Student: Our target is the Mu-like prophage FluMu N-terminal domain-containing protein from Cohaesibacter.

Target sequence: MPIKQISIVTSRTHWRAGMHFVQGKPKLLDLDKLSKEQINQLNDDQELLVKELDGVAELSNEPLARPESVAEVIAAIQVAALNMPSADFTKAGKPRVDELEKALGWKASSDEIEAALDQMTDEQKAQLAALIQG

Starting minibinder, 85 residues: SDEEEVKEKIKAYIEKVKEAKSIQETIELAEAIKAVLESPEDLIELIIELRKLLKKTKDPKKKTLIAWLIAALRIQVFILRRKNN

This is the structural model for those sequences.
């Protein structure tokens, strides 16, 4: 199995997995020299952007990754929908899933989209209806 | 010194979101923040602090407002990163 290297860029200078990550200074690491615990810690850190240099799956800690909090998921969909152009909505008045994914940076389920739209206030629903009409 | 100014601004924004009473006030706060914090790194630092506040907050109305601010700032991070490509 070939040795994989990863490139890590941090959004904030900090320590993680026993290593110091500095803004503006990408760190190159040999994947086979990291423990499973270190790999898990790097994967869990939303401030680190980890890329494998040989095109293998990236460690996902992008700050635009799907939030763990339900409140954030709902809010993200509502904010994205209210900032989308009318062309990105279906005739039924729902955001097109592929355009919403571009706006969020992660894929929301149809159940999550429906819940987020249902939980909008009456004022937000009226604002959304106006945006859809153009 | 610039880093200390950013940290003080972040502390001030945390206190301002605690005072927000509506989604509209939260949107206005997000616009003010975007005008001041122009780097994705500074915005991410604020998002991290907002997530800490969100975890400690029990009032559903306040959770919604904090989550909306986080969502708005995450979109700005995405926009700023695309400009650097």
């Amino acid at each position: 199995m070939p040795i994989k290297q990863i490139s890590i860029v941090t959004s904030r200078t900090h320590w993680r997995a026993g290593m110091h990550f500095v803004q503006g200074k990408p760190k190159l690491l040999d994947l086979d020299k990291l423990s499973k615990e270190q790999i898990n810690q790097l994967n869990d850190d939303q401030e680190l952007l980890v890329k494998e240099l040989d095109g293998v799956a990236e460690l996902s800690n992008e700050p635009l990754a799907r939030p763990e909090s339900v409140a954030e998921v709902i809010a993200a969909i509502q904010v994205a929908a209210l900032n989308m152009p009318s062309a990105d909505f279906t005739k039924a008045g729902k955001p097109r899933v592929d355009e919403l994914e571009k706006a969020l940076g992660w894929k929301a389920s149809s159940d999550e989209i429906e819940a987020a739209l249902d939980q909008m206030t009456d004022e937000q629903k009226a604002q959304l209806a106006a945006l859809i009409q153009g | 010194s610039d880093e200390e100014e950013v940290k003080e601004k972040i502390k001030a924004y945390i206190e301002k979101v605690k005072e927000a009473k509506s989604i509209q006030e939260t949107i206005e706060l997000a616009e003010a923040i975007k005008a001041v914090l122009e780097s994705p790194e500074d915005l991410i630092e604020l998002i991290i602090e907002l997530r800490k506040l969100l975890k400690k907050t029990k009032d559903p109305k306040k959770k919604t407002l904090i989550a909306w601010l986080i969502a708005a700032l995450r979109i700005q991070v995405f926009i700023l990163r695309r400009k650097n490509n």

Where do they meet?

Tutor: Binder helices 3 and 4 face a target loop, Pro63 to Ala65, and a helical stretch, Ala71 to Leu82. That surface is largely nonpolar, with a charge at target Glu72. All structures and outcomes here come from computer prediction, not from an assay. Each round mutates the parent sequence, meaning the best binder design so far.

Student: Is predicted binding worse or better with Glu45→Tyr and Ala67→Gly?

Tutor: Far worse, with no reliable placement on the target. In the parent, Glu45 on helix 3 has no steady partner, while Ala67 on helix 4 rests against target Ala71 and Glu72. Glycine removes that methyl group and may loosen the helix, but either mutation could be responsible.

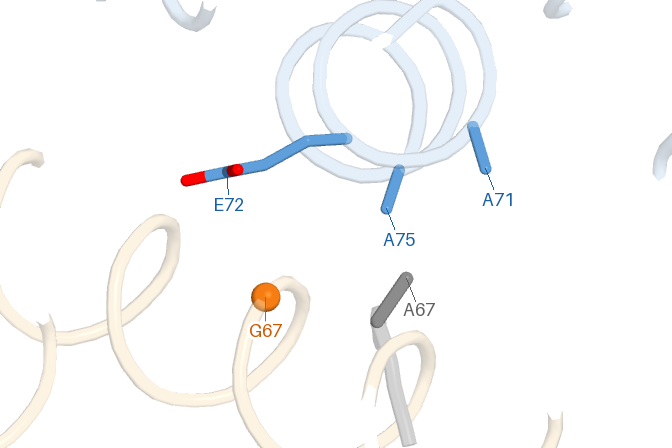
Ala67→Gly near target Ala71, Glu72 and Ala75, with the old side chain gray, the new residue orange and the target blue. Dashes in these pictures mark polar contacts in a single prediction; the text counts only contacts that most of the models share.

Student: True or false: Ala71→Ser with Arg74→Lys weakens predicted binding.

Tutor: True, greatly, and no convincing complex forms. On the parent's helix 4, Ala71 nestles against target Ala75, Ala76 and Val79, while Arg74 hydrogen-bonds to the backbone of target Pro63, Leu64 and Ala65. Serine brings a hydroxyl into a nonpolar patch, and lysine cannot reproduce arginine's fan of hydrogen bonds. Both plausibly hurt.

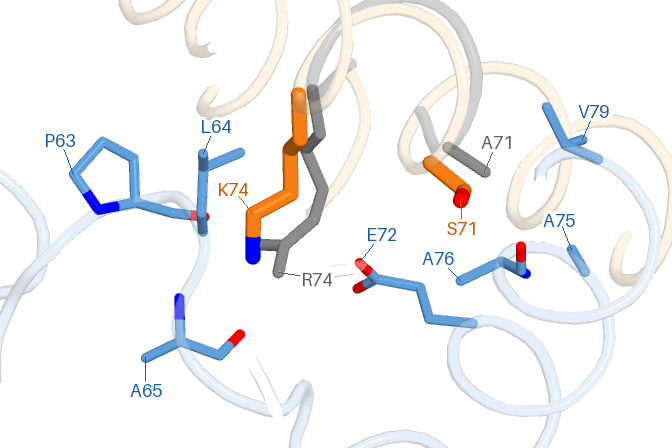
Ala71→Ser and Arg74→Lys overlaid on the parent's pose, with target Pro63 to Ala65, Ala75, Ala76 and Val79.

Student: Judge the Ile75→Leu variant: does modelled binding drop?

Tutor: No, it climbs, and this becomes the parent sequence. On helix 4, isoleucine touches target Val79, whereas leucine meets target Asn83. The binder shifts, and its Arg51 gains a hydrogen bond to the backbone of target Pro63. Moving the side chain's branch point may let the helices settle better.

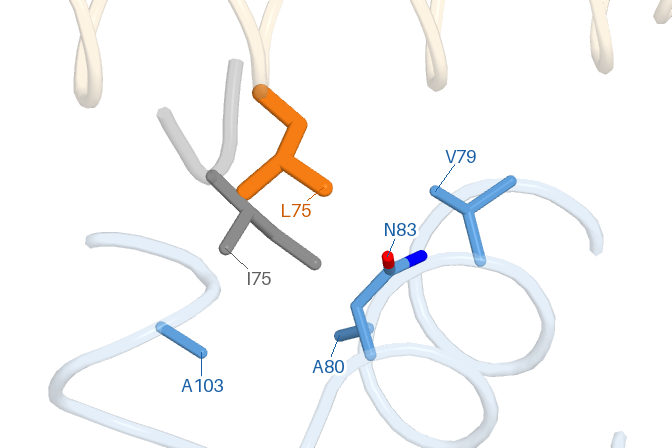
Ile75→Leu with target Val79, Ala80, Asn83 and Ala103.

Student: Identify the impact of Ile48→Arg on predicted binding strength.

Tutor: It is essentially unaffected, so the parent stays. Ile48, on helix 3, leans on target Pro63. Arginine instead lies against target Leu59, hydrogen-bonds to its backbone and forms a salt bridge with target Glu62. Binder Arg81 also gains a hydrogen bond to target Asn61. These gains may only offset the lost nonpolar contact and the cost of shedding water.

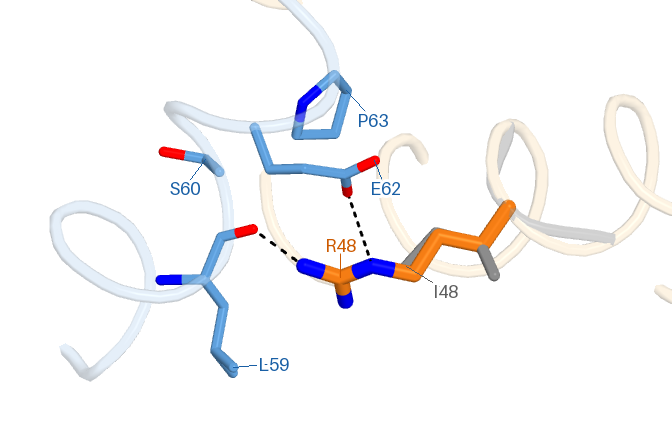
Ile48→Arg near target Leu59, Glu62 and Pro63, with the parent overlaid on the new pose.

Student: Is computed binding worse or better with Ile48→Met and Ile79→Arg?

Tutor: Neither; it is about the same, and the pair is set aside. Methionine preserves the contact with target Pro63, and position 79 on helix 4 has no steady partner before or after.

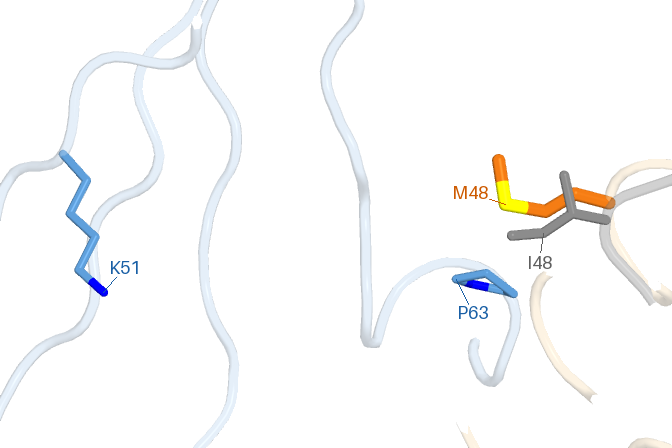
Ile48→Met with target Lys51 and Pro63.

Student: True or false: Ala67→Pro is predicted to make a weaker binder.

Tutor: True, much weaker. Proline still touches target Ala71 and Glu72, but the binder moves. Its Phe78 picks up target Leu104, while its Trp68 loses target Gln78 and Leu82. Proline lacks the backbone NH that a helix uses for hydrogen bonding, so it may distort helix 4.

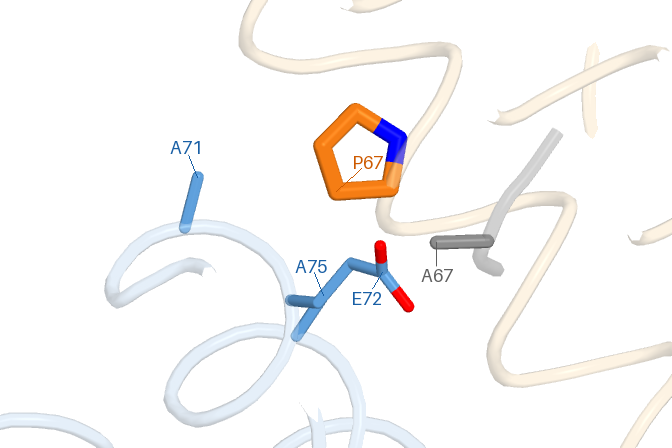
Ala67→Pro with target Ala71, Glu72 and Ala75.

Student: Judge Trp68→Thr: does expected binding drop?

Tutor: No, it holds roughly steady, and the parent stays. Tryptophan on helix 4 covers target Ala75, Gln78, Val79 and Leu82, hydrogen-bonding to Gln78. Threonine, in a shifted pose, only grazes target Ala75 and Val79. The contacts don't explain this tolerance, but it suggests that the previous round's damage goes beyond tryptophan's lost contacts.

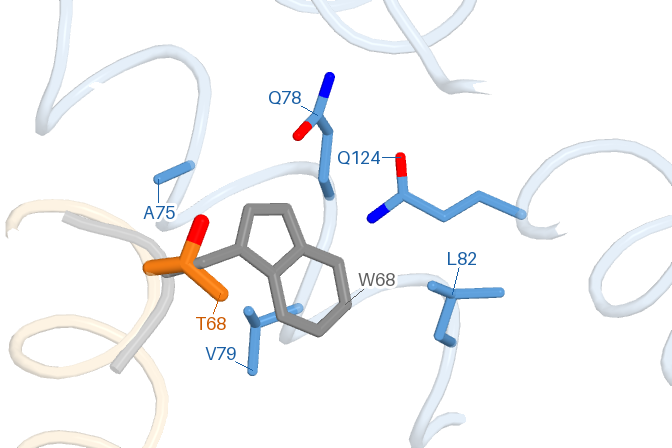
Trp68→Thr with target Ala75, Gln78, Val79 and Leu82.

Student: What is the impact of Gln24→Pro with Arg81→Ile?

Tutor: Predicted binding strength increases, and both enter the parent sequence. Position 24 on helix 2 goes from no steady contact to brushing target Glu123. On helix 4, Arg81 lies against target Leu49, whereas isoleucine lightly touches target Leu64. Binder Phe78 also gains target Leu104. That added nonpolar contact may help, though neither mutation can be credited alone.

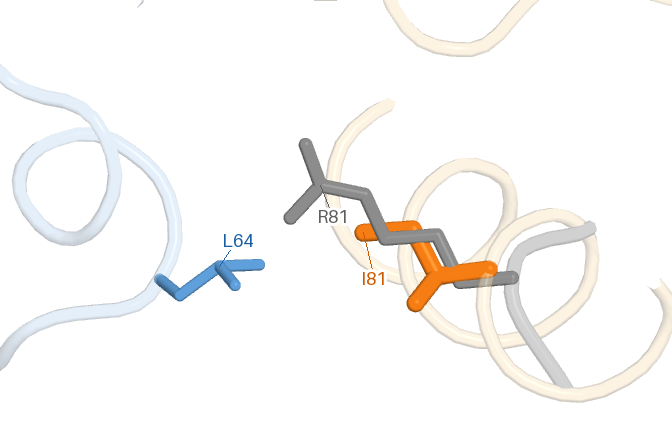
Arg81→Ile near target Leu64, with the parent overlaid on the new pose.

Student: Is predicted binding worse or better with Ile44→Lys?

Tutor: Worse. Ile44 on helix 3 sits against target Pro63. Lysine reaches to target Leu59 instead, hydrogen-bonding to the backbone there and at Ser60. As the pose shifts, binder Arg74 trades a backbone hydrogen bond at target Leu104 for one at Ala65, and binder Phe78 loses Leu104. The new bonds apparently don't repay the lost packing.

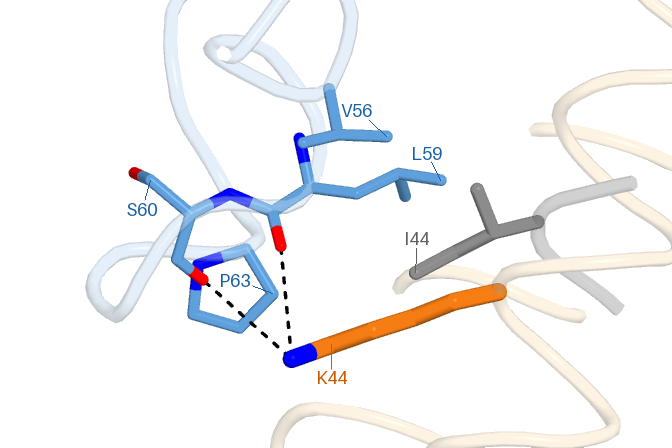
Ile44→Lys with target Val56, Leu59, Ser60 and Pro63.

Student: True or false: Asp42→Thr together with Ile44→Lys weakens modelled binding.

Tutor: True, it becomes weaker. Position 42 on helix 3 has no steady target contact either way. Lysine gives up isoleucine's hold on target Pro63 and merely skims Leu59, Ser60 and Pro63. The binder shifts, and its Arg74 again gains the backbone of target Ala65. Threonine evidently offers no rescue.

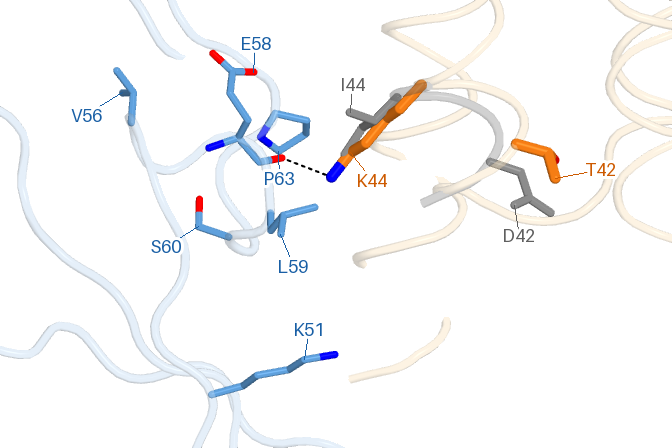
Asp42→Thr and Ile44→Lys with target residues including Leu59, Ser60 and Pro63.

Student: Judge Ile79→Arg by itself: does predicted binding drop?

Tutor: No, it climbs, and Arg79 joins the parent sequence. Isoleucine has no steady partner, but arginine hydrogen-bonds to target Asn83, whose amide plausibly suits a long polar donor. Binder Ile48, Trp68 and Ile81 also gain contacts with target Pro63, Gln124 and Leu48, respectively. The same mutation brings no gain alongside Ile48→Met in an earlier parent, so its value seems to depend on context.

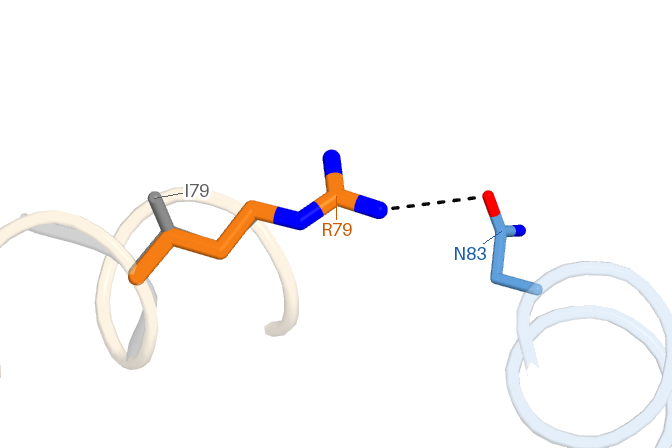
Ile79→Arg near target Asn83, with the parent overlaid on the new pose.

Student: Identify the impact of Arg51→Phe with Arg82→Gln.

Tutor: Computed binding strength decreases sharply, leaving no dependable pose. The parent's Arg51, on helix 3, forms a salt bridge with target Glu72 and a hydrogen bond to the backbone of target Pro63. Phenylalanine can make neither, which is a likely cause. However, binder Arg82 on helix 4 touches target Gln46, so replacing it may also contribute.

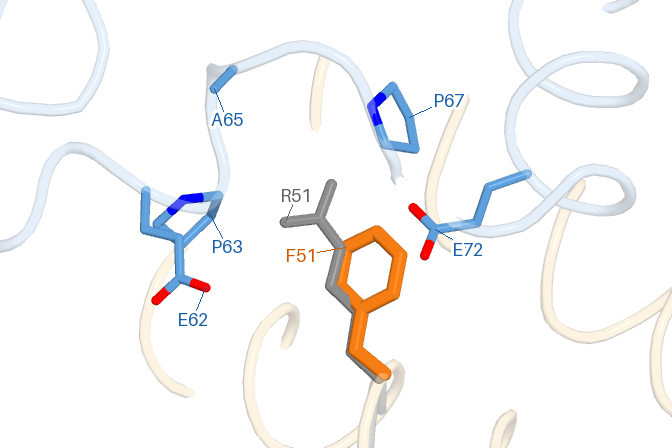
Arg51→Phe overlaid on the parent's pose, with target residues including Pro63 and Glu72.

Student: Is expected binding worse or better with Ile44→Lys and Ile48→Met?

Tutor: Far worse, and the binder cannot be placed with confidence. In this parent, both isoleucines touch target Pro63, and Ile44 also meets target Leu59. Earlier rounds make lysine the stronger suspect, though this pair cannot settle it.

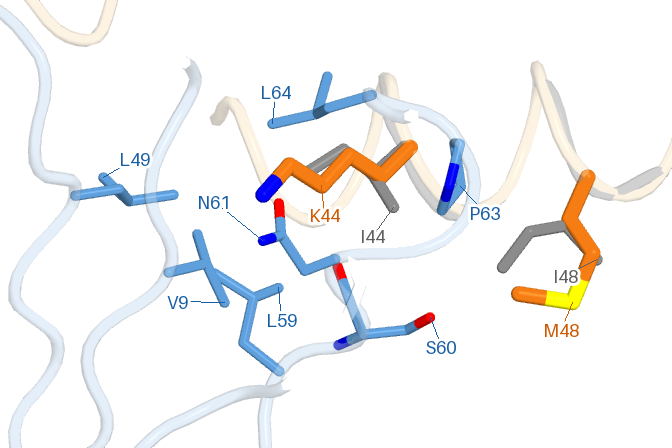
Ile44→Lys and Ile48→Met overlaid on the parent's pose, with target residues including Leu59 and Pro63.

Student: True or false: Leu37→Phe with Ile44→Lys weakens predicted binding.

Tutor: True, severely, with no trustworthy complex. Binder Leu37 lies in a loop without steady target contact, while lysine again replaces the nonpolar partner of target Leu59 and Pro63. Their effects can't be separated here.

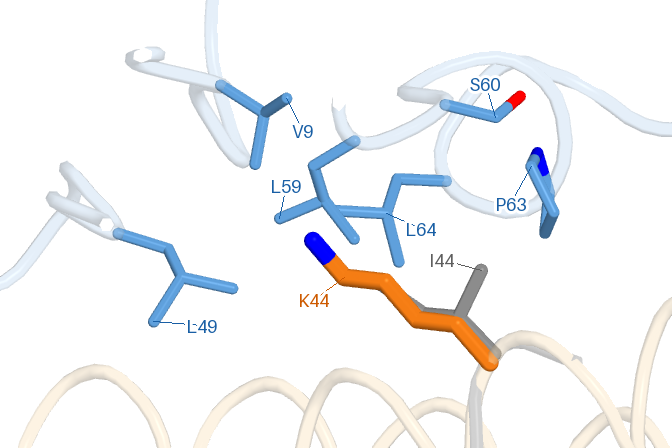
Ile44→Lys overlaid on the parent's pose, with target Leu49, Leu59, Pro63 and Leu64.

Student: Judge Ile48→His: does computed binding drop?

Tutor: Yes, it drops. Isoleucine rests against target Pro63, which histidine hardly reaches. Its rigid polar ring probably fits poorly, offering neither methionine's preserved packing nor arginine's compensating bonds.

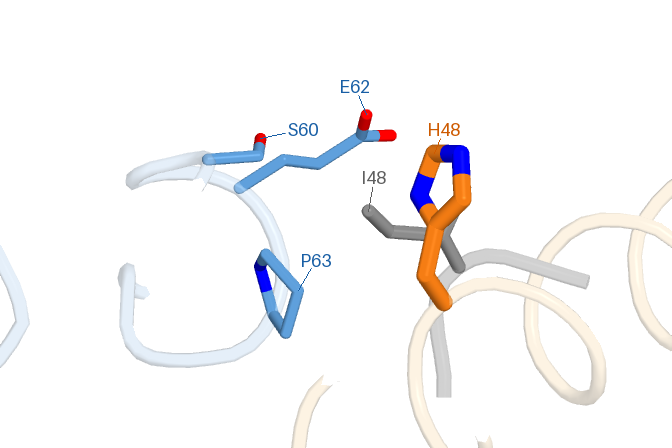
Ile48→His with target Ser60, Glu62 and Pro63.

Student: What is the impact of Ile44→Lys alone on this parent?

Tutor: Predicted binding strength falls steeply, and no reliable pose remains. Lysine alone is therefore enough for a loss like those of its two recent pairings. The likely reason is that a charged group replaces the hydrocarbon covering target Leu59 and Pro63.

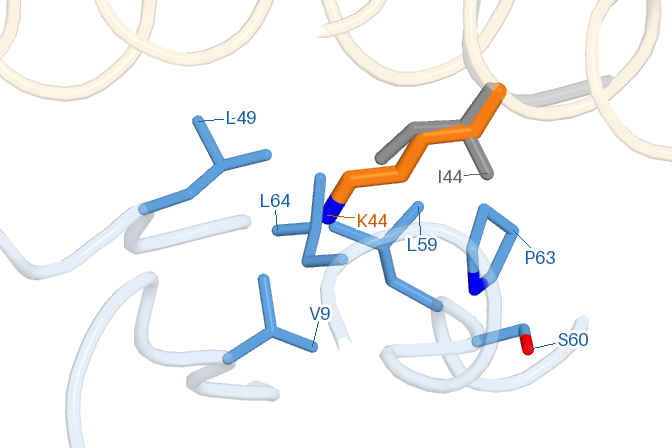
Ile44→Lys overlaid on the parent's pose, with target Leu59, Ser60, Pro63 and Leu64.

Student: Is modelled binding worse or better with Leu37→Phe alone?

Tutor: Far worse, again without a convincing complex. Binder Leu37 has no steady target partner, so the contacts don't explain this. The larger ring might disturb the binder's own fold.

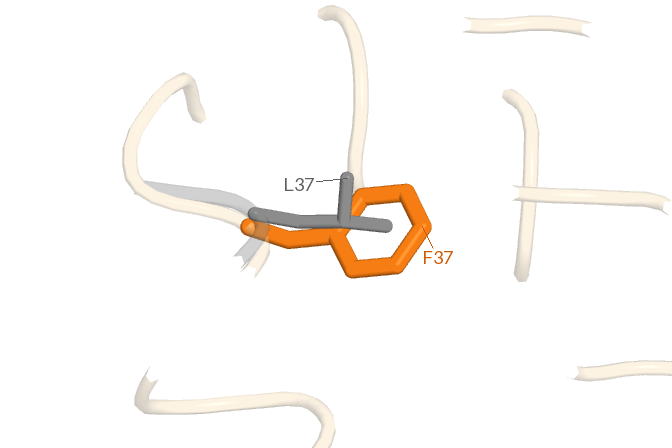
Leu37→Phe overlaid on the parent's pose, with no target residue close enough to draw.

Student: True or false: Ala71→Ile weakens predicted binding.

Tutor: True, by a wide margin, and the binder's placement becomes uncertain. Its Ala71 fits against target Ala75, Ala76 and Val79. Isoleucine is also nonpolar, but its branched bulk probably holds the two helices apart.

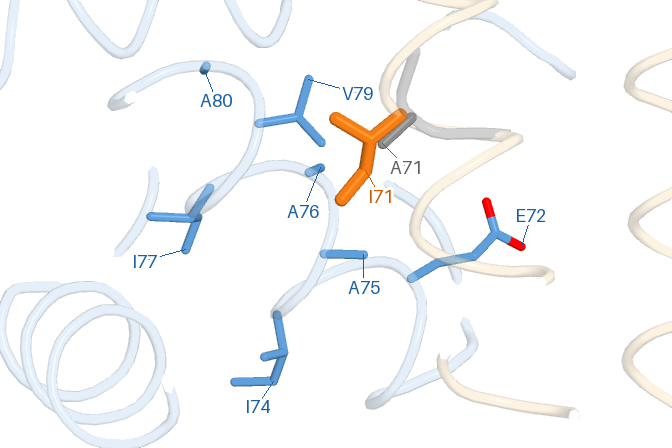
Ala71→Ile overlaid on the parent's pose, with target residues including Ala75, Ala76 and Val79.

Student: Judge Glu41→Gly with Arg51→Trp: does expected binding drop?

Tutor: Yes, sharply, with no dependable pose. The parent's Glu41, on helix 3, lies against target Lys51 and Leu59. Glycine removes that side chain and may destabilize the helix. Tryptophan cannot replace binder Arg51's salt bridge with target Glu72 and may lose its bond to target Pro63. Either mutation could account for the result.

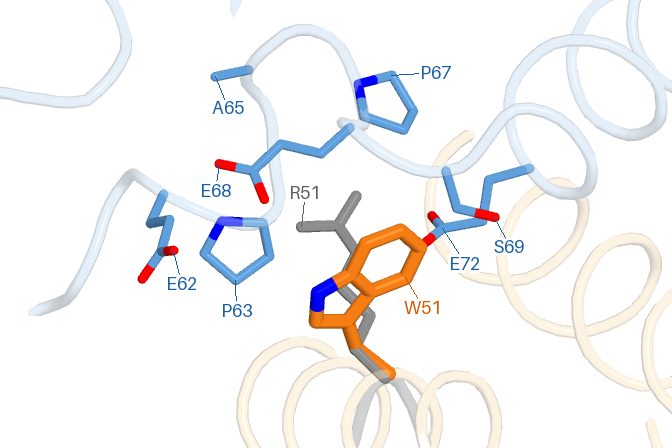
Arg51→Trp overlaid on the parent's pose, with target residues including Pro63, Pro67 and Glu72.

Student: Which design comes out best overall?

Tutor: The one carrying Gln24→Pro, Ile75→Leu, Ile79→Arg and Arg81→Ile. Its predicted binding is far better than the starting design's, and its interface is modelled with confidence.

Final sequence: SDEEEVKEKIKAYIEKVKEAKSIPETIELAEAIKAVLESPEDLIELIIELRKLLKKTKDPKKKTLIAWLIAALRLQVFRLIRKNN

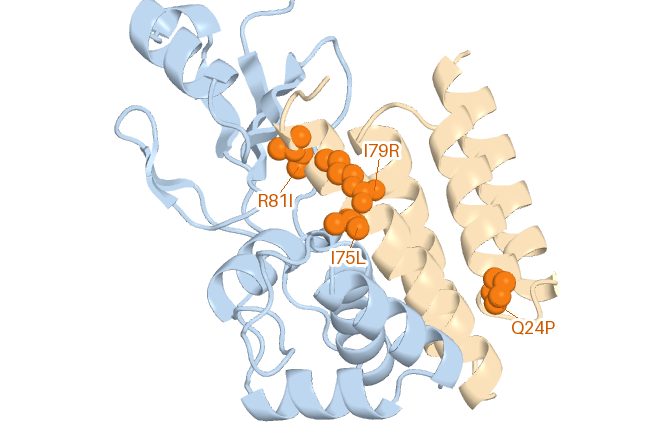
The whole final complex, with the target pale blue, the binder pale orange and side chains that differ from the start as orange spheres.

Student: So what does this target want from a binder?

Tutor: On binder helix 3, the predictions favor nonpolar side chains, Ile44 and Ile48, against target Pro63, with Ile44 also covering target Leu59. Position 48 appears to tolerate methionine or arginine. Binder Arg51 links that target loop to Glu72, and aromatic replacements fare badly, though both come with a second mutation.

On helix 4, they favor small alanines at 67 and 71 against the target helix, and Arg74 bonding to the target's loop backbone. Nearby, binder Phe78 covers target Leu64 and Leu104. Leu75 and, in this context, Arg79 engage target Asn83, while Ile81, favored together with Pro24, meets target Glu47 to Leu49. Binder Trp68 looks replaceable despite its broad contact.

The predictions argue against lysine at binder position 44, histidine at 48, proline at 67 and branched bulk at 71. They also favor leucine over phenylalanine at 37, even though that position has no steady contact with the target.